Side-chain swaps in a minibinder against a Thermofilum pendens Roadblock/LAMTOR2 protein

The target was the Roadblock/LAMTOR2 domain-containing protein from Thermofilum pendens.

Target sequence: MSTRGVETESAKPDLEALRGDESARSIAKLVKNISGVDCFVVFGNSSFAAYSNLTESWLINKVATLAFLLREIGNVMAAEVGKGEAETITVCAENGSGIVVYTKPCRMGNIAVVFDEHAKIGVLLYMLKHPHSKIE

Starting binder sequence: PTDRQVANLLEVAAIIAAVMVSETDRELERRVRRLESFLKRFLPGSTARRFADRLRSAWANDEPNSFTITFMRAYMAAKKGILATN

Co-folded model of the target and the binder:
Amino acid sequence: MSTRGVETESAKPDLEALRGDESARSIAKLVKNISGVDCFVVFGNSSFAAYSNLTESWLINKVATLAFLLREIGNVMAAEVGKGEAETITVCAENGSGIVVYTKPCRMGNIAVVFDEHAKIGVLLYMLKHPHSKIE
Amino acid sequence: PTDRQVANLLEVAAIIAAVMVSETDRELERRVRRLESFLKRFLPGSTARRFADRLRSAWANDEPNSFTITFMRAYMAAKKGILATN
């Protein structure tokens, strides 16, 4: 048995489970069609599992790790003020670009969405929270 | 959580973020040593050493998934230890 490949192989079932999750697929497909989205990363709750329209693994994992930490900090803040757990965390740069972390799109995962200065943040948040609703 | 627990959770998050954005072997080693030192405050020393060594190995062998999994596990272990302090 190969000792060097075991950790990589043990991560594959979690990734395949996340990619096979219908809610995760649905939100990823939805985000592709929102104006102003540069990229997204879907990532797991407590073990590594991430995929993206990005292709470089170190970048995908960096975004996923930083987004996970944002979620953890958001949860600490929400609990500290007696409001439970964080649902969304939005970081806006001065030019209007930024990142949104949404913690509720599926049971096993979260999504981080990187957006540019032309994105309508209110629309993005609405779409993430209502992935099956019709926009009228 | 207590104010001290909150401060420690934010500190471990900041240290992990710094390790994750390392660009050189020298930066990584310095930041992994900082992480190991912080983890020893809340975990057995052998456990903290094992996390640090796994990060070093994953970086040296170009294994981003192992690197990230090790961070997630280290963070969760640290969180458990921090919250158990009071």

All structures and binding changes described here were computed predictions, not measurements.

Trial 1. T68L replaced a threonine in binder helix 4 that lay against target F48 and N61. The variant was predicted to bind far worse than the starting design, which was retained. No reliable pose emerged, so the new contacts were unknown; the larger leucine may not have fitted a site suited to a small, polar side chain.

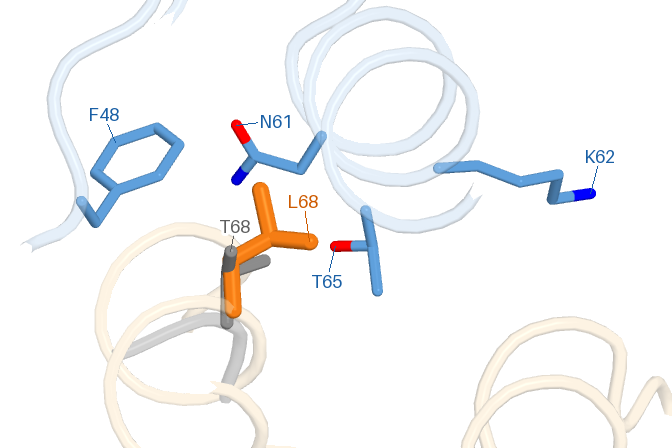
T68L laid onto the earlier pose, with the old side chain in gray, the new one in orange and target F48, N61, K62 and T65 in blue. The close-ups each come from a single predicted structure, whose polar contacts are dashed; the description keeps to bonds found in a majority of the models.

Trial 2. N65A changed a helix 4 asparagine that touched target F48 and hydrogen-bonded to target N61. This gave a better predicted binder, which became the best design so far. Alanine kept only the F48 contact, while binder D62 gained a salt bridge to target R4 and binder R73 reached target S46. The hydrogen bond was evidently dispensable, and removing the amide beside an aromatic ring may have helped.

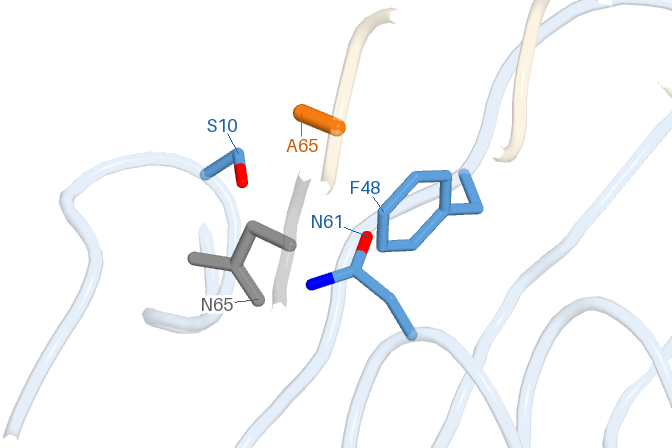
N65A with target S10, F48 and N61.

Trial 3. M20Q+I69T altered a helix 1 methionine resting on target K62, T65 and L66, and a helix 4 isoleucine on target S46 and F48. The pair was predicted to bind better and was carried forward. Binder Q20 lost L66 but hydrogen-bonded to target N61 and T65, while binder T69 kept both neighbors. Glutamine plausibly suited this polar patch, although neither swap was tested alone.

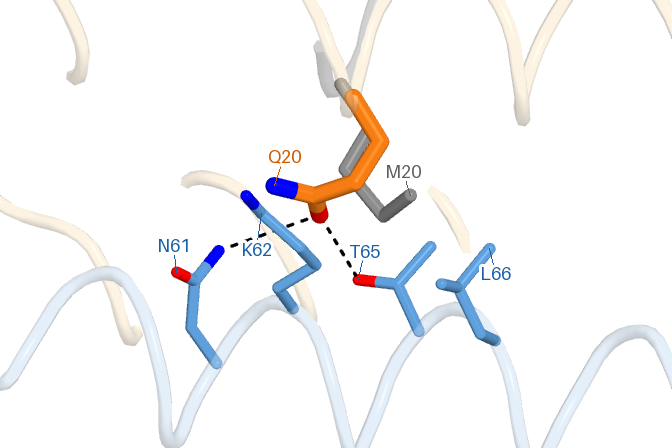
M20Q with target N61, K62, T65 and L66.

Trial 4. P1M+F71L replaced the N-terminal proline, which grazed target E80, and a helix 4 phenylalanine that contacted target T65. The result was a better predicted binder than the best design so far, and both swaps were kept. Binder M1 settled on target V76, L71 made only marginal contact with target T65, and Q20 lost its hydrogen bond to target N61. The new nonpolar contact or relief of crowding at position 71 could have been responsible.

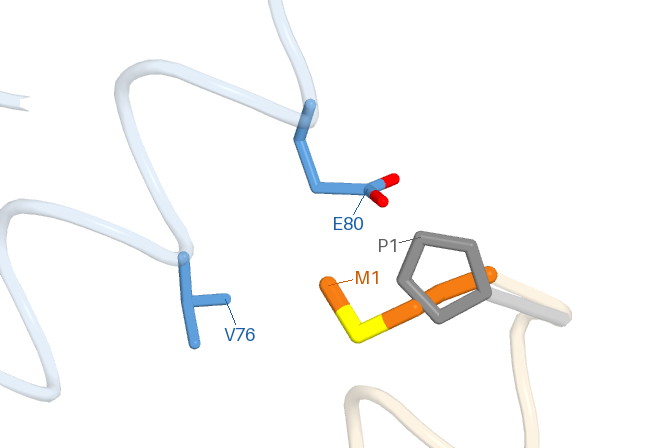
P1M with target V76 and E80.

Trial 5. L71I+Y75R changed two helix 4 residues, the leucine at the edge of target T65 and a tyrosine lying on target F68 and E72. Predicted binding was far worse, and the pair was dropped. The model found no dependable pose. Arginine might have paired with E72, but losing the ring against F68, or placing a β-branched residue in the helix, may have mattered more.

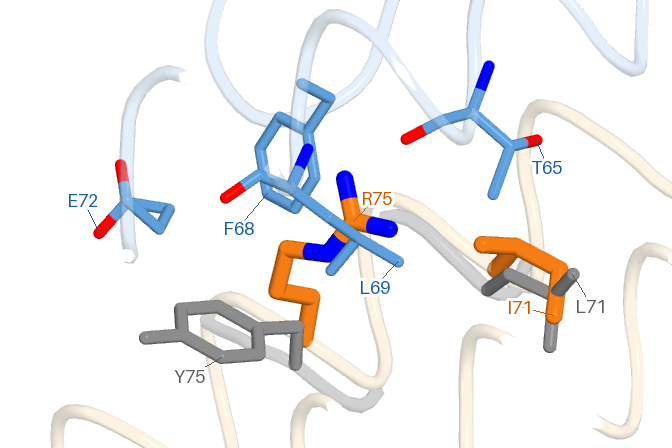
L71I+Y75R laid onto the earlier pose, with target T65, F68, L69 and E72.

Trial 6. D25Q neutralized a helix 2 aspartate that brushed target S2. The variant was predicted to bind about as well as the best design so far and was not adopted. Glutamine made no consistent target contact, suggesting that this peripheral position contributed little.

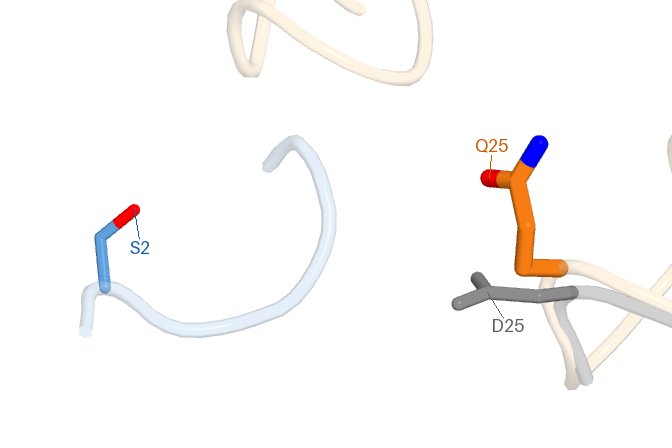
D25Q with target S2.

Trial 7. L9V+A13Y altered helix 1, where the leucine skimmed target V76 and the alanine sat against target I73. This was a far poorer predicted binder and was discarded. Binder V9 remained marginal and Y13 touched target L69 and I73, but helix 4 lost the contact of T68 with target F48 and the backbone hydrogen bond of P64 to target N61. The bulky tyrosine may have wedged the binder out of place, though its effect was not isolated.

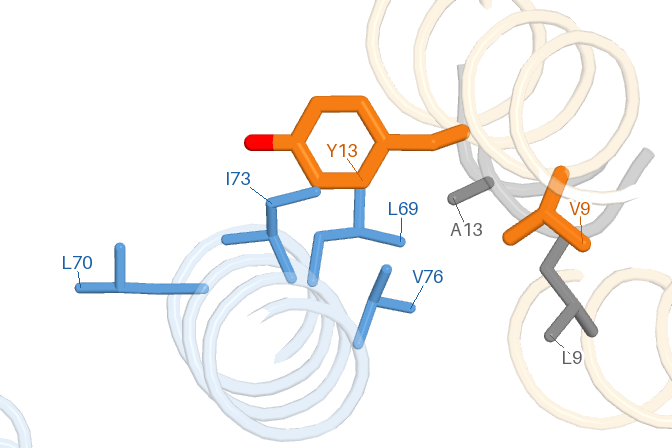
L9V+A13Y with target L69, L70, I73 and V76.

Trial 8. A65F+R73E enlarged the helix 4 alanine on target F48 and reversed the charge of the arginine on target S46. Predicted binding was essentially unchanged, and neither swap was kept. Each new residue retained its predecessor's partner. Position 65 apparently had room for a ring, and the uncharged serine seemed to accept either charge beside it.

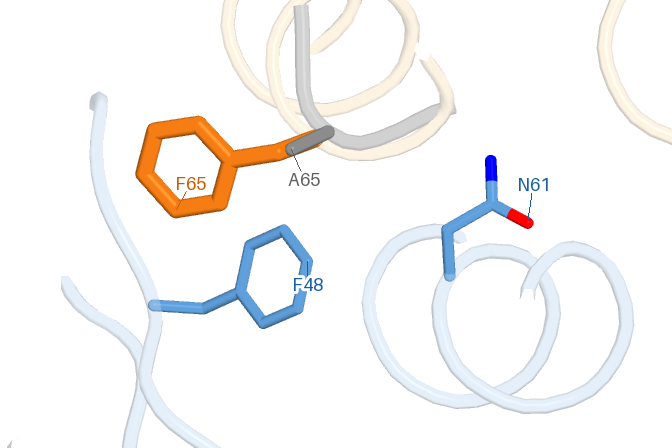
A65F with target F48 and N61.

Trial 9. M76R put a charge in place of a helix 4 methionine that contacted target N45 and F68. It was predicted to bind worse and was set aside. Arginine kept N45, lost F68 and formed no salt bridge, so nonpolar cover of the F68 ring was probably what methionine had supplied.

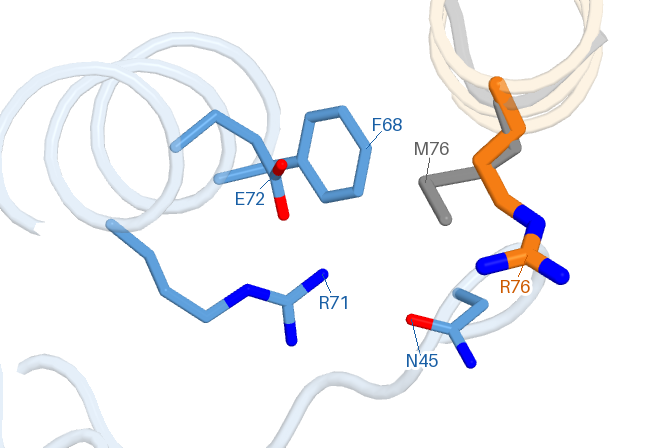
M76R with target N45, F68, R71 and E72.

Trial 10. P64S+K79Y changed a helix 4 proline, which nestled against target S57, W58 and N61, and a lysine in the same helix salt-bridged to target E72. The double variant was a poorer predicted binder and was not retained. Binder S64 kept all three neighbors and hydrogen-bonded to S57 and N61, whereas Y79 had no lasting target contact. Either the lost salt bridge or the loss of proline's rigidity could explain the decline.

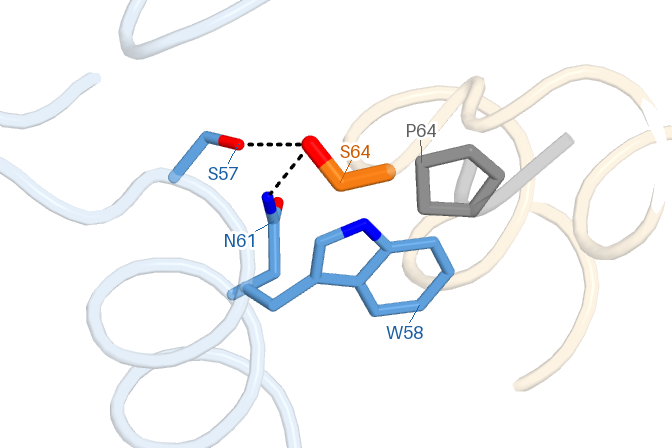
P64S with target S57, W58 and N61.

Trial 11. W59Y+M72L replaced a helix 3 tryptophan touching target R4 and W58, and a helix 4 methionine spanning target S46, S47, F48 and F68. The pair was predicted to bind worse, leaving the best design so far in place. Binder Y59 held only W58, and L72 only S47 and F68. Both replacements had less reach, and the shorter leucine may have been unable to bridge the two target phenylalanines.

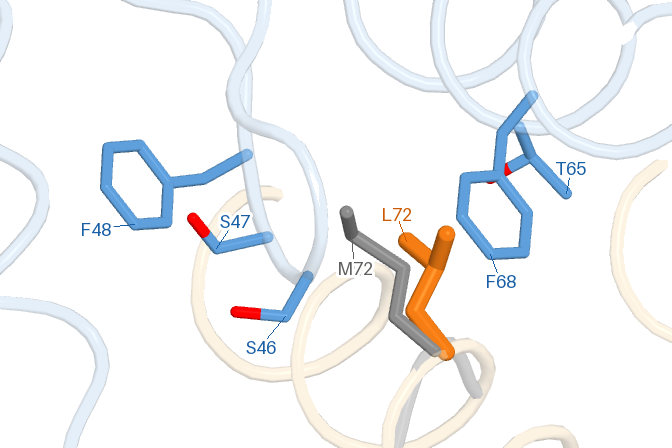
M72L with target S46, S47, F48, T65 and F68, the old binder laid onto the new pose.

Trial 12. Y75G removed the helix 4 ring that covered target F68 and E72. A poorer predicted binder resulted, and the tyrosine stayed. Glycine made no sustained target contact. This single swap supported a role for the ring, although glycine could also have loosened the helix.

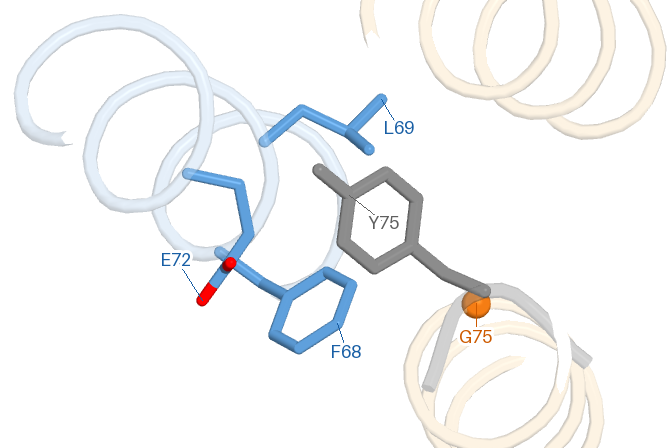
Y75G with target F68, L69 and E72.

Trial 13. I16A+Q20F changed the helix 1 isoleucine on target L69 and the glutamine that touched target K62 and hydrogen-bonded to target T65. The variant was predicted to bind far worse and was rejected. Binder A16 still reached L69, and F20 lay on target N61, K62 and T65 without a hydrogen bond. The pose shifted, separating binder W59 from target W58 and binder P64 from target N61. Shrinking one side chain while enlarging another a turn away may have tilted the binder.

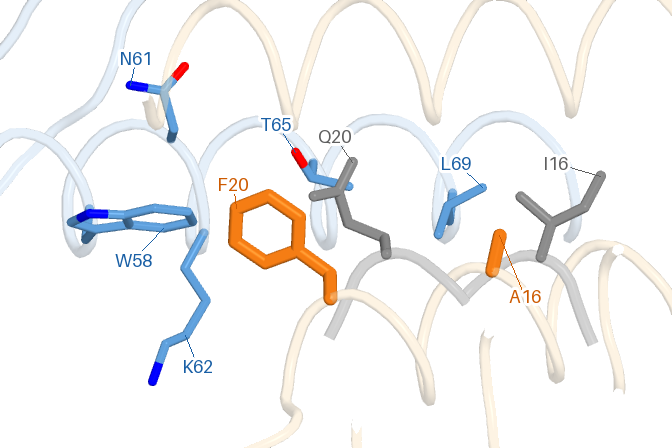
I16A+Q20F with target W58, N61, K62, T65 and L69.

Trial 14. A65G removed the helix 4 methyl group that touched target F48. Predicted binding stayed about level, and alanine was retained. Glycine only grazed target F48 and N61. With glycine, alanine and phenylalanine all tolerated, the gain in trial 2 probably came from removing asparagine rather than from a particular fit of alanine.

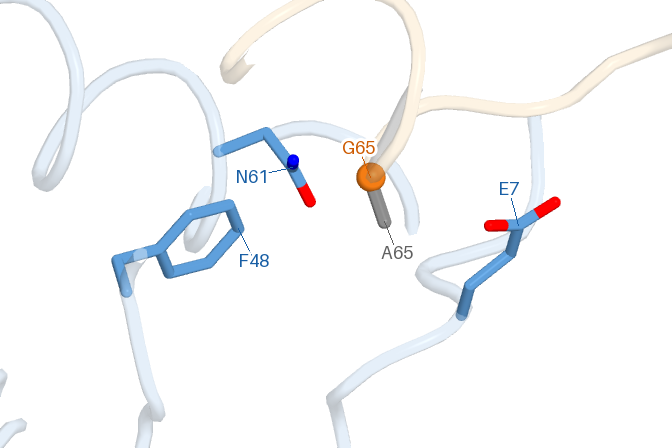
A65G with target E7, F48 and N61.

Trial 15. A58S added a hydroxyl to a helix 3 alanine on the fringe of target W58. The variant was a comparable predicted binder and was not taken forward. Serine stayed just as marginal, presumably too distant to exploit its hydroxyl.

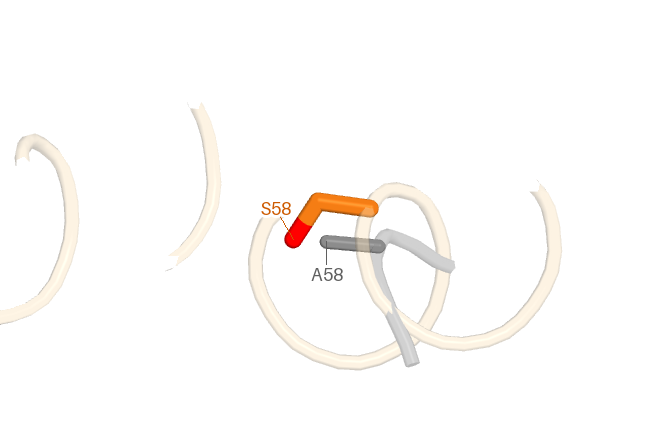
Close-up of A58S, with no target residue near enough to be drawn.

Trial 16. Q20D+D62E altered the helix 1 glutamine on target K62 and T65, and a loop aspartate that hydrogen-bonded to target W58 near the like-charged target E7. Together they were predicted to bind worse and were dropped. Binder D20 preserved the glutamine's contacts, including the T65 hydrogen bond, but E62 only brushed target T3 and W58. Binder W59 and P64 also lost contacts. The longer acid may have unsettled the loop, though a cost from the new charge at position 20 could not be excluded.

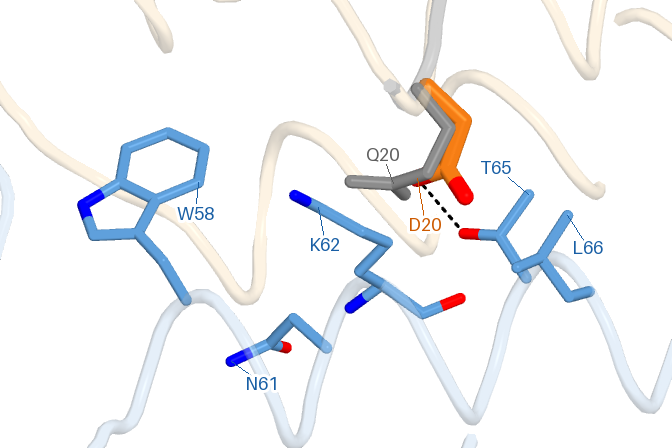
Q20D with target W58, N61, K62, T65 and L66.

Trial 17. D25Q+F67M combined the earlier helix 2 swap near target S2 with replacement of a helix 4 phenylalanine resting on target W58. The pair was predicted to bind much like the best design so far, which remained unchanged. Neither new residue held a target contact, and binder W59 and D62 also let go of W58. The contacts did not explain this tolerance, which suggested that W58 was not a critical anchor.

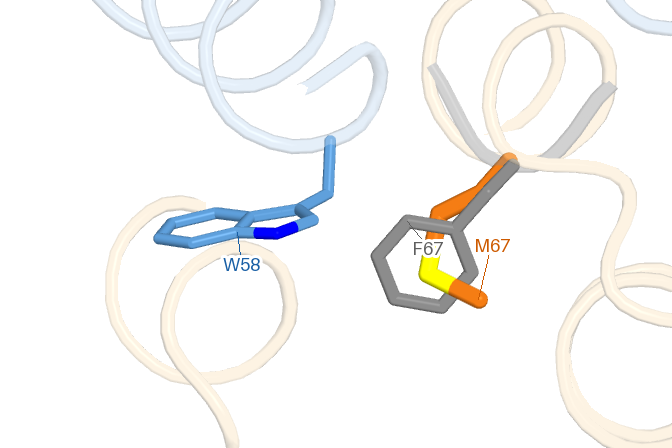
F67M with target W58.

Trial 18. P64H+M72H replaced the helix 4 proline on target S57, W58 and N61 and the methionine on target S46, S47, F48 and F68. This made a far poorer predicted binder, and neither swap was kept. Binder H64 touched target M1 and N61. Binder H72 hydrogen-bonded to target T65 and the target G44 backbone, keeping F68 but losing S46, S47 and F48. The new hydrogen bonds apparently could not replace the close fit of the original nonpolar residues.

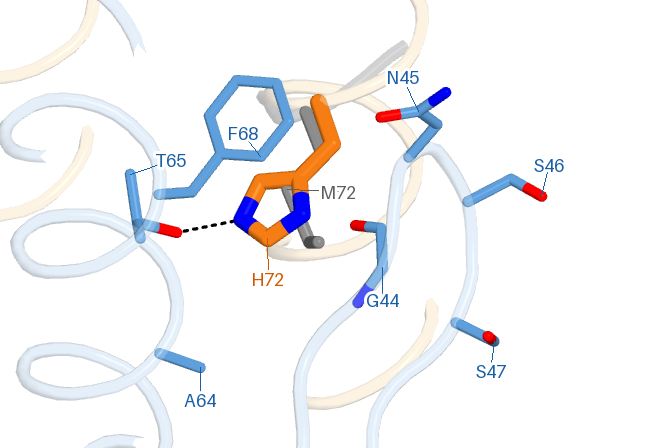
M72H with target G44, N45, S46, S47, A64, T65 and F68.

Trial 19. Y75I+M76Q changed adjacent helix 4 residues, the tyrosine on target F68 and E72 and the methionine on target N45 and F68. The variant was predicted to bind far worse and was discarded. Both new residues still touched F68, and binder Q76 hydrogen-bonded to the target N45 backbone, but I75 lost E72. Isoleucine and a polar amide probably covered the F68 ring less well, in line with trials 9 and 12.

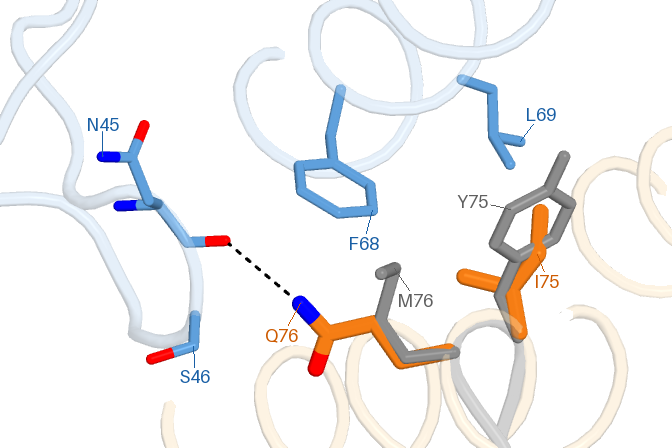
Y75I+M76Q with target N45, S46, F68 and L69, the old binder laid onto the new pose.

The best design overall came from trial 4 and carried P1M+M20Q+N65A+I69T+F71L. It was a far better predicted binder than the starting design, with a confidently modelled interface.

Final binder sequence: MTDRQVANLLEVAAIIAAVQVSETDRELERRVRRLESFLKRFLPGSTARRFADRLRSAWANDEPASFTTTLMRAYMAAKKGILATN

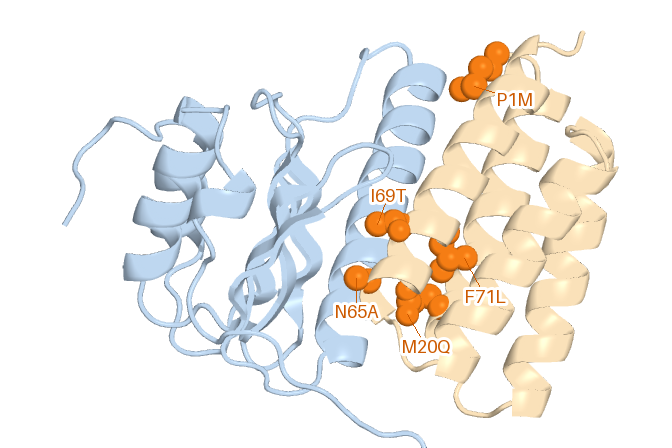
The final complex, with the target in pale blue, the binder in pale orange and the side chains that differ from the start as orange spheres.

The predictions favored a binder whose helix 4 covered target F48 and F68. Single swaps supported a small threonine at binder position 68, beside target N61 and T65, and tyrosine at 75 and methionine at 76 against target F68. Paired swaps, which gave less certain evidence, favored proline at 64, a long nonpolar methionine at 72, threonine at 69, leucine at 71 and lysine at 79 opposite target E72. Along helix 1, they favored nonpolar M1, A13 and I16 against target V76, I73 and L69, respectively, and a neutral, polar Q20 at target T65. Binder positions 25, 58, 65, 67 and 73 tolerated change, although asparagine at 65 was disfavored. The predictions argued against added bulk at binder positions 13, 20 and 68, and against trading nonpolar cover of the target's phenylalanines for charges or extra hydrogen bonds.